Biochemist: The target is an aminotransferase class I/II-fold pyridoxal phosphate-dependent enzyme from Actinomycetes.

Target sequence: MNTSPVAQAVIGGKLIANDFSLVAANRRERELYAANLRAITDGLAARFPAGEISWTVPSGGFFVVVTVPFPVDDVLLEKSAHEYGVLWTPMSHFYDGDTPIHALRLSCSAVTPAQIEAALNRFAALITDQLP

Starting binder: SDPIDLMGLIDPDKSDEEIVEEVLEQVRIPKKSGKPMRLRAPLSNGEVLILRVDENGNVTVVERR

This is the structural model for those sequences.
């Protein structure tokens, strides 16, 4: 469902007519996120071609949700940070309760392409050591 | 070497409405579950916004801790 037509028209007209730099920034941010998102998804496919893990990209998102065949918790995050040098978010952090969740989130909003490549190398090393 | 940070945690200076929208883009919420649920929004300053989703999918902020 779209926002109210009146609210959208006022905001959209103001942004288009009075602030090219804001419209351009939104386009540039979307282009950067799209490029980084492709780098992450291509990089995951290259490193896990046998389907050892899977992932989805939520519509409109700048992150990748990765499903793995083992529980993902704060212990694994600590290991990832200290032993493998990469930080990500367990999907359990967004839910109340203790239900085991076999998923994590990789955000691409604050990294360069070189950082993405390095992060994916570190991430793949972690995941490979965790796979049965 | 320093960890590469792919967490992308939410900016605590955003409004509650902006934070809720950002969480709803990241999580999978049943459209009509018939029962309320709680969600969390971990923020980059270490705080957590606690959210309640009612049976109709309406979201309210319960607490920031």
């Amino acid at each position: 469902m779209n926002t109210s037509p009146v609210a959208q028209a006022v905001i959209g007209g103001k942004l288009i007519a009075n602030d090219f730099s804001l419209v351009a920034a939104n386009r540039r941010e979307r282009e950067l996120y799209a490029a980084n998102l492709r780098a992450i998804t291509d990089g995951l496919a290259a490193r896990f071609p046998a389907g050892e893990i899977s992932w989805t990209v939520p519509s409109g998102g700048f992150f990748v949700v990765v499903t793995v065949p083992f529980p993902v918790d704060d212990v694994l995050l600590e290991k990832s940070a200290h032993e493998y040098g990469v930080l990500w978010t367990p999907m359990s952090h967004f839910y109340d309760g203790d239900t085991p969740i076999h998923a994590l989130r990789l955000s691409c909003s604050a990294v360069t392409p070189a950082q993405i490549e390095a992060a994916l190398n570190r991430f793949a090393a972690l995941i490979t050591d965790q796979l049965p | 070497s320093d960890p590469i940070d792919l967490m992308g945690l939410i900016d605590p200076d955003k409004s509650d409405e902006e934070i809720v929208e950002e969480v709803l883009e990241q999580v999978r919420i049943p459209k009509k579950s018939g029962k309320p649920m709680r969600l969390r929004a971990p923020l980059s300053n270490g705080e957590v916004l606690i959210l309640r989703v009612d049976e109709n999918g309406n979201v309210t902020v319960v607490e920031r801790r």

Structural biologist: Every structure and binding effect here is computed rather than measured.

Biochemist: The first candidate is L6P. The binder's loop residue Leu6 makes backbone hydrogen bonds with the target's Leu87 and Ser107 and contacts Leu106, Val111 and Ala119. Where does it land relative to the starting template?

Structural biologist: Far below it in predicted binding, with no reliable placement. Proline lacks an amide hydrogen and leucine's reach, so it probably compromises both backbone pairing and packing.

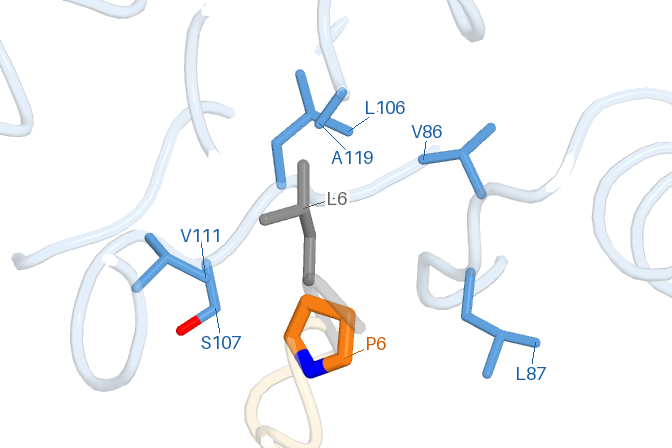
L6P overlaid on the earlier pose near Leu87 and Ser107, with the old side chain gray, the new orange and target residues blue. These views use one predicted model apiece and draw its polar contacts as dashes; only those that persist from model to model count as bonds in the text.

Biochemist: Take R38A+R40I, on the binder's first strand. Arg38 touches the target's Asp96; Arg40 contacts His93, hydrogen-bonds to the Phe94 and Tyr95 backbone and salt-bridges Asp96. Would this strengthen the grip?

Structural biologist: No, the predicted grip is far weaker, and the pose is uncertain. Losing two positive charges beside an aspartate is a plausible cause, though their effects can't be separated.

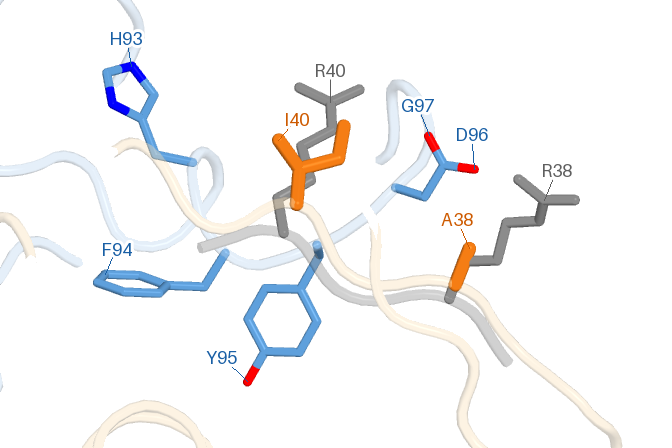
R38A+R40I overlaid on the earlier pose beside target residues His93 to Gly97.

Biochemist: Does I29Q+R40K leave binding unchanged? Ile29, in the binder's first helix, has no steady target contact, and Arg40 lies along that His93 to Asp96 stretch.

Structural biologist: No, predicted binding rises greatly, and this becomes the template. Lys40 keeps the backbone bond to the target's Phe94 and rests against Phe94, Tyr95 and Asp96, while Gln29 finds no steady partner. The binder's Glu22 gains a salt bridge to Arg105. Slimmer lysine may fit better, but neither mutation can claim the credit alone.

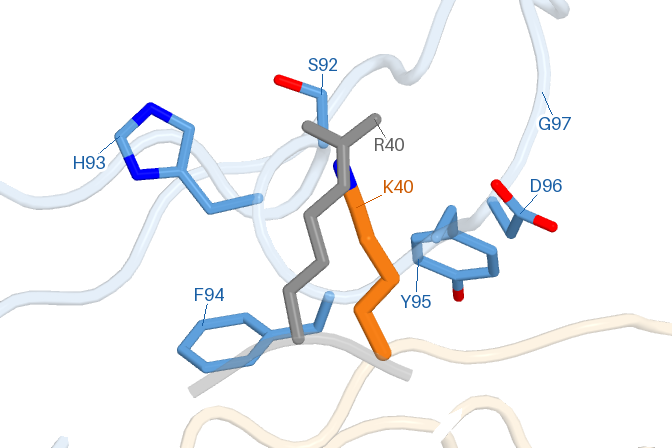
R40K beside target residues Ser92 to Gly97.

Biochemist: Is E25P worth pursuing? Glu25, in the same helix, hydrogen-bonds to the target's Ser59.

Structural biologist: No, it is predicted to bind worse. Pro25 only grazes the target's Pro58 and Ser59. It gives up that hydrogen bond and probably strains the helix.

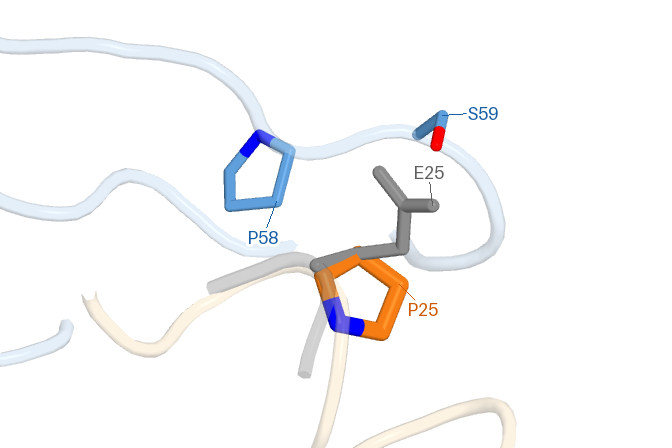
E25P near the target's Pro58 and Ser59.

Biochemist: The binder's loop residue Leu9 touches the target's Ala110 and hydrogen-bonds through its backbone to Ser109. What's L9V likely to do to binding?

Structural biologist: Likely diminish it sharply. Val9 loses both contacts and merely brushes the target's Arg105. A shorter side chain, branched near the backbone, may seat this loop differently.

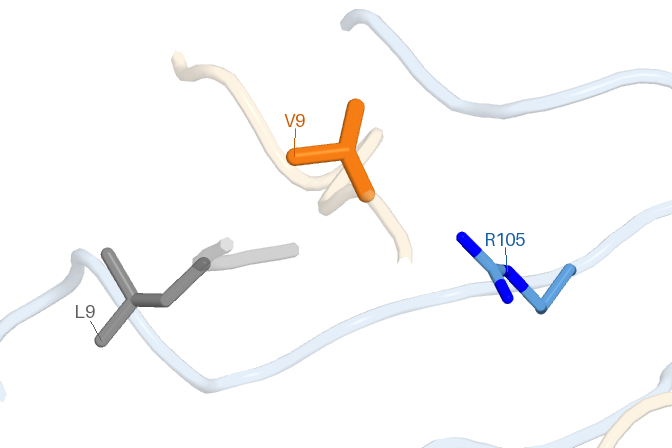
L9V near the target's Arg105, with the old binder overlaid on the new pose.

Biochemist: Where does D5E+V27I land? The binder's Asp5 leans on the target's Leu87, and its helical Val27 on Tyr95.

Structural biologist: Far below the template, by prediction. Glu5 still touches Leu87, and Ile27 keeps Tyr95 while adding Met91. The contacts don't explain the drop or show which mutation is responsible.

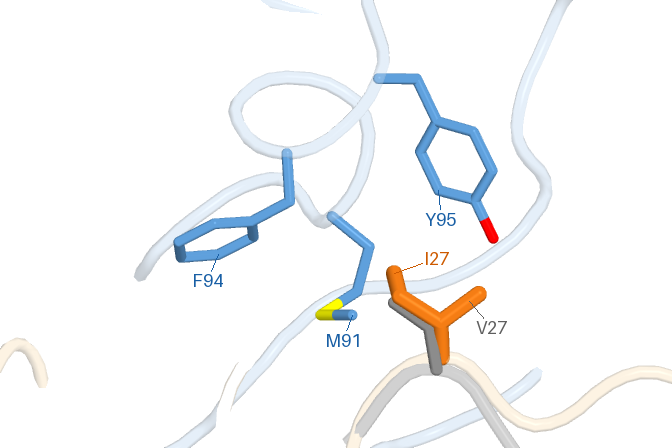
V27I beside the target's Met91, Phe94 and Tyr95.

Biochemist: Would K40Y strengthen the grip? Lys40 currently lies against the target's Phe94, Tyr95 and Asp96.

Structural biologist: No, it is predicted to weaken it greatly, leaving no dependable pose. A rigid, neutral ring presumably cannot replace a flexible, positive chain beside Asp96.

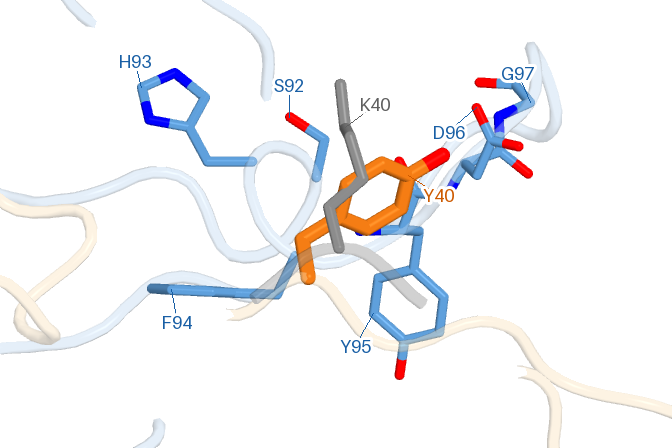
K40Y overlaid on the earlier pose beside target residues Ser92 to Gly97.

Biochemist: Does L6V leave binding unchanged? In this template Leu6 nestles among the target's Val86, Leu106, Val111 and Ala119.

Structural biologist: No, computed binding falls steeply and the pose shifts. Val6 retains the backbone bonds to the target's Leu87 and Ser107 but trades those four neighbors for Trp88. Together with proline, this suggests the hydrophobic pocket needs leucine's length.

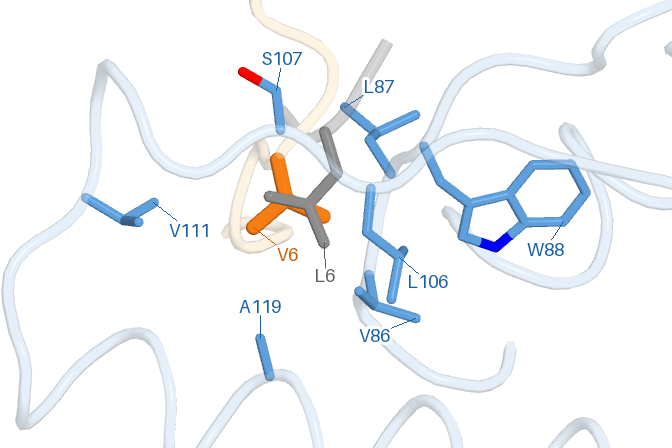
L6V among target residues including Val86, Trp88, Leu106, Val111 and Ala119.

Biochemist: Is R38H+P42L worth pursuing? The binder's Arg38 now makes a backbone hydrogen bond and a salt bridge with the target's Asp96, and Pro42 touches Phe94.

Structural biologist: No, it is expected to bind far worse, and its placement is unresolved. Histidine is shorter and mostly neutral, so it probably forfeits the salt bridge, but replacing proline could matter too.

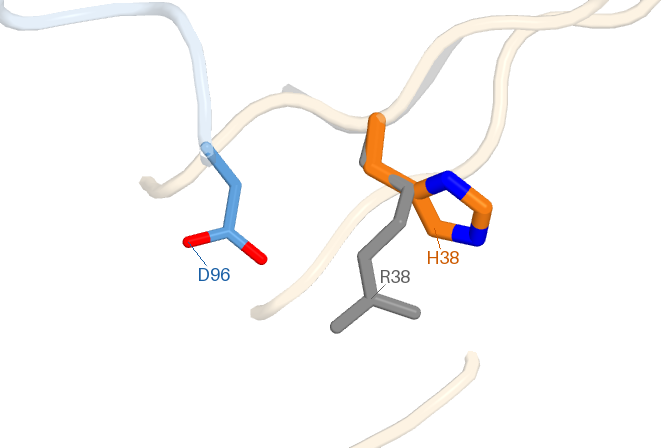
R38H overlaid on the earlier pose near the target's Asp96.

Biochemist: The binder's helical Gln26 sits against the target's Phe63, Met91 and Phe94 and hydrogen-bonds to Arg105. What's Q26Y likely to do?

Structural biologist: Likely reduce binding drastically; no trustworthy pose emerges. Despite the aromatic neighbors, tyrosine may be too bulky to fit while preserving that hydrogen bond.

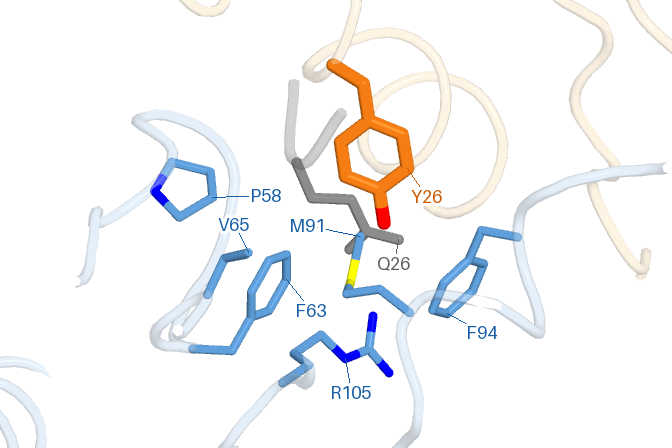
Q26Y overlaid on the earlier pose near the target's Phe63, Met91, Phe94 and Arg105.

Biochemist: Where does G8F land? The binder's loop residue Gly8 just skims the target's Ser107, Ser109 and Ala110.

Structural biologist: Far below the template in predicted binding, without a settled pose. There may be no room for a ring, or the loop may need backbone angles that favor glycine.

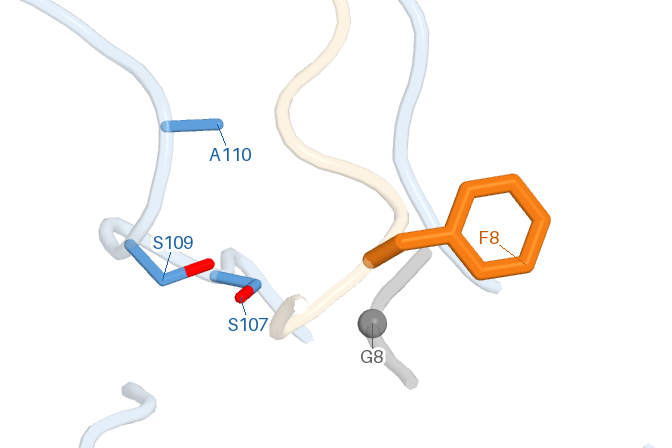
G8F near the target's Ser107, Ser109 and Ala110.

Biochemist: Would P30L strengthen the grip? Pro30, in the loop after the binder's first helix, has no lasting target contact.

Structural biologist: Yes, predicted binding improves, making this the new template. The pose shifts, and Leu30 reaches the target's Val65, Met91 and Ala103. Covering that hydrophobic patch probably outweighs the lost contact between the binder's Asp5 and Leu87.

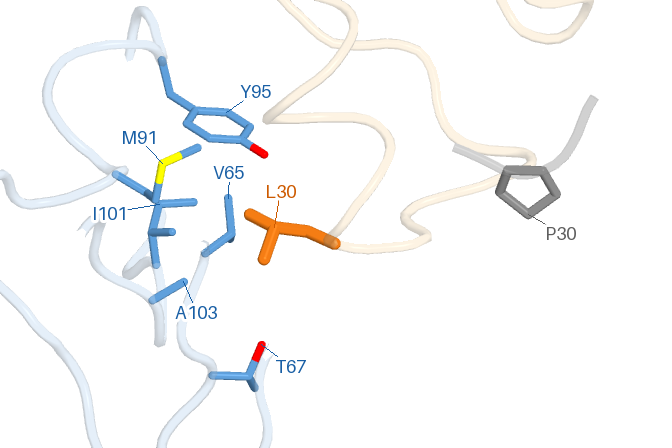
P30L near the target's Val65, Met91 and Ala103, with the old binder overlaid on the new pose.

Biochemist: Does K40R, restoring the original residue, leave binding unchanged? Lys40 still pairs with the backbone of the target's Phe94 and touches Tyr95 and Asp96.

Structural biologist: No, modelled binding drops a long way. The pose moves, Arg40 scarcely reaches the target's His93, and the binder's Leu9 loses Ser109 and Ala110. This isolates lysine's advantage on the present template. Since arginine is also positive, shape seems to matter as well as charge.

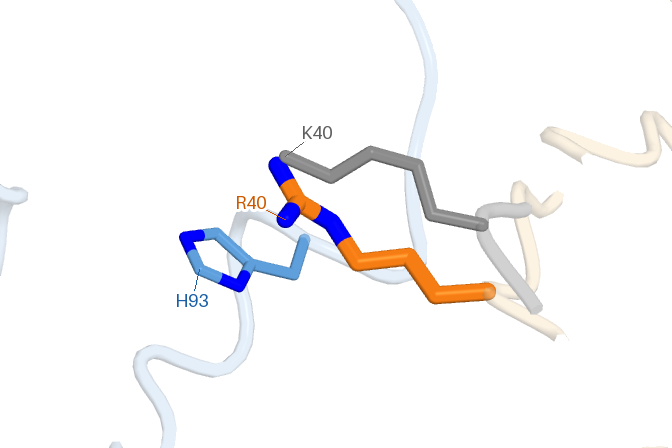
K40R near the target's His93, with the old binder overlaid on the new pose.

Biochemist: Is E21N+V59S worth pursuing? The binder's helical Glu21 only brushes the target's Ile16, and Val59, on its third strand, grazes Ala9.

Structural biologist: Not for binding, which is predicted to stay about the same, so the template stands. Neither new residue makes steady contact, suggesting both positions are peripheral.

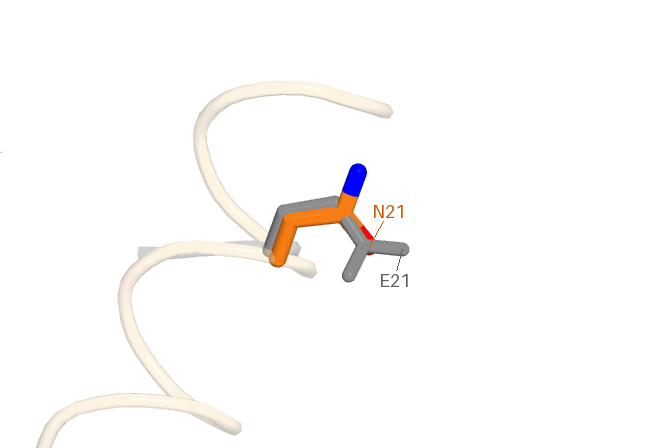
E21N with the old binder overlaid on the new pose and no target residue close enough to draw.

Biochemist: What's I50F+L51F likely to do? On the binder's second strand, Ile50 touches the target's Asp96, while Leu51 has no steady partner.

Structural biologist: Likely little, so the template is kept. Phe50 still touches Asp96, and Phe51 finds no regular contact. The binder's Lys40 picks up His93, while Leu9 loses Ser109 and Ala110. The rings apparently find no new hydrophobic surface to cover.

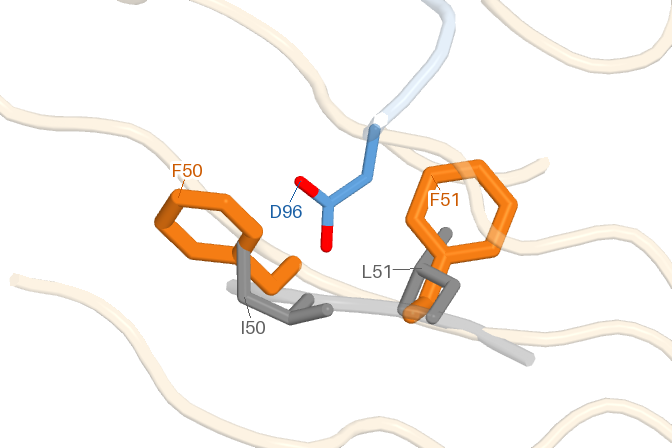
I50F+L51F with the target's Asp96, the old binder overlaid on the new pose.

Biochemist: Where does K31P land? The binder's loop residue Lys31 makes no consistent target contact.

Structural biologist: Above the template in predicted binding, so it is carried forward. Pro31 stays clear of the target too; the binder's Glu25 gains contact with Ser59, and Leu30 loses Val65. Proline may stiffen the loop, but the contacts alone don't explain the gain.

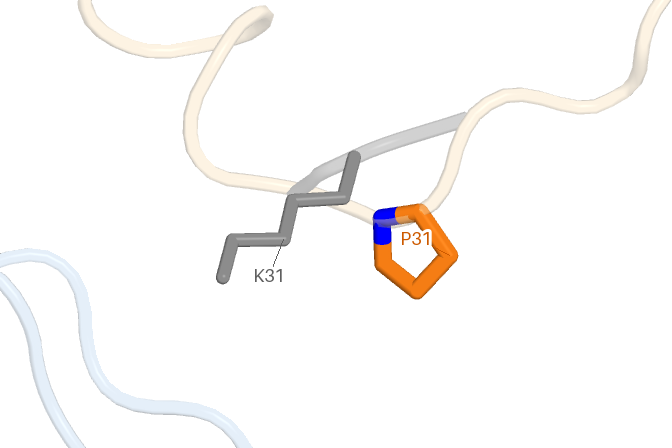
K31P, with no target residue close enough to draw.

Biochemist: Which design comes out best overall?

Structural biologist: That one, carrying I29Q+P30L+K31P+R40K. It is predicted to bind far better than the start, with a confidently modelled interface.

Final binder: SDPIDLMGLIDPDKSDEEIVEEVLEQVRQLPKSGKPMRLKAPLSNGEVLILRVDENGNVTVVERR

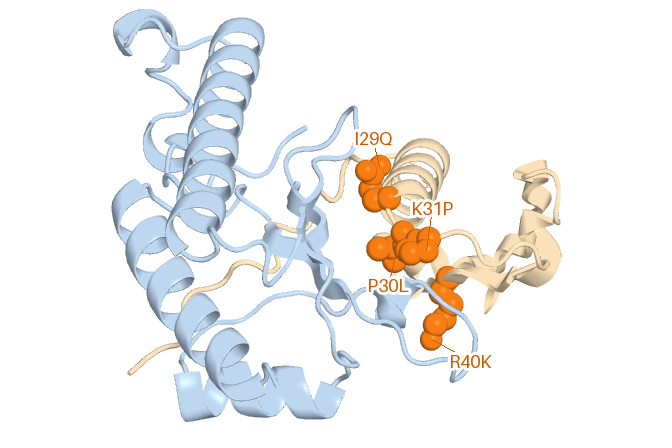
The whole final complex, with the target pale blue, the binder pale orange and side chains that differ from the start as orange spheres.

Biochemist: So what does this target want from a binder?

Structural biologist: The predictions favor three contact regions. First is an extended N-terminal segment, where the binder's Ile4 and Leu6 pair with the target's backbone at Gly85, Leu87 and Ser107. Leucine at 6 fills the hydrophobic pocket, glycine suits position 8, and leucine at 9 reaches the target's Ser109 and Ala110.

Second is the helix and its following loop. The binder's Glu25 hydrogen-bonds to the target's Ser59, Gln26 to Arg105 and, in the final model, Gln29 to Thr56. Position 30 favors hydrophobic leucine against the target's Met91, Tyr95 and Ala103, with proline following at 31.

Third is a strand along the target's Phe94 to Asp96, with backbone pairing, a salt bridge from the binder's Arg38, and lysine rather than arginine at 40.

The predictions argue against proline at binder positions 6 or 25, valine at 6 or 9, aromatic rings at 8, 26 or 40, and probably removing the positive charges facing Asp96.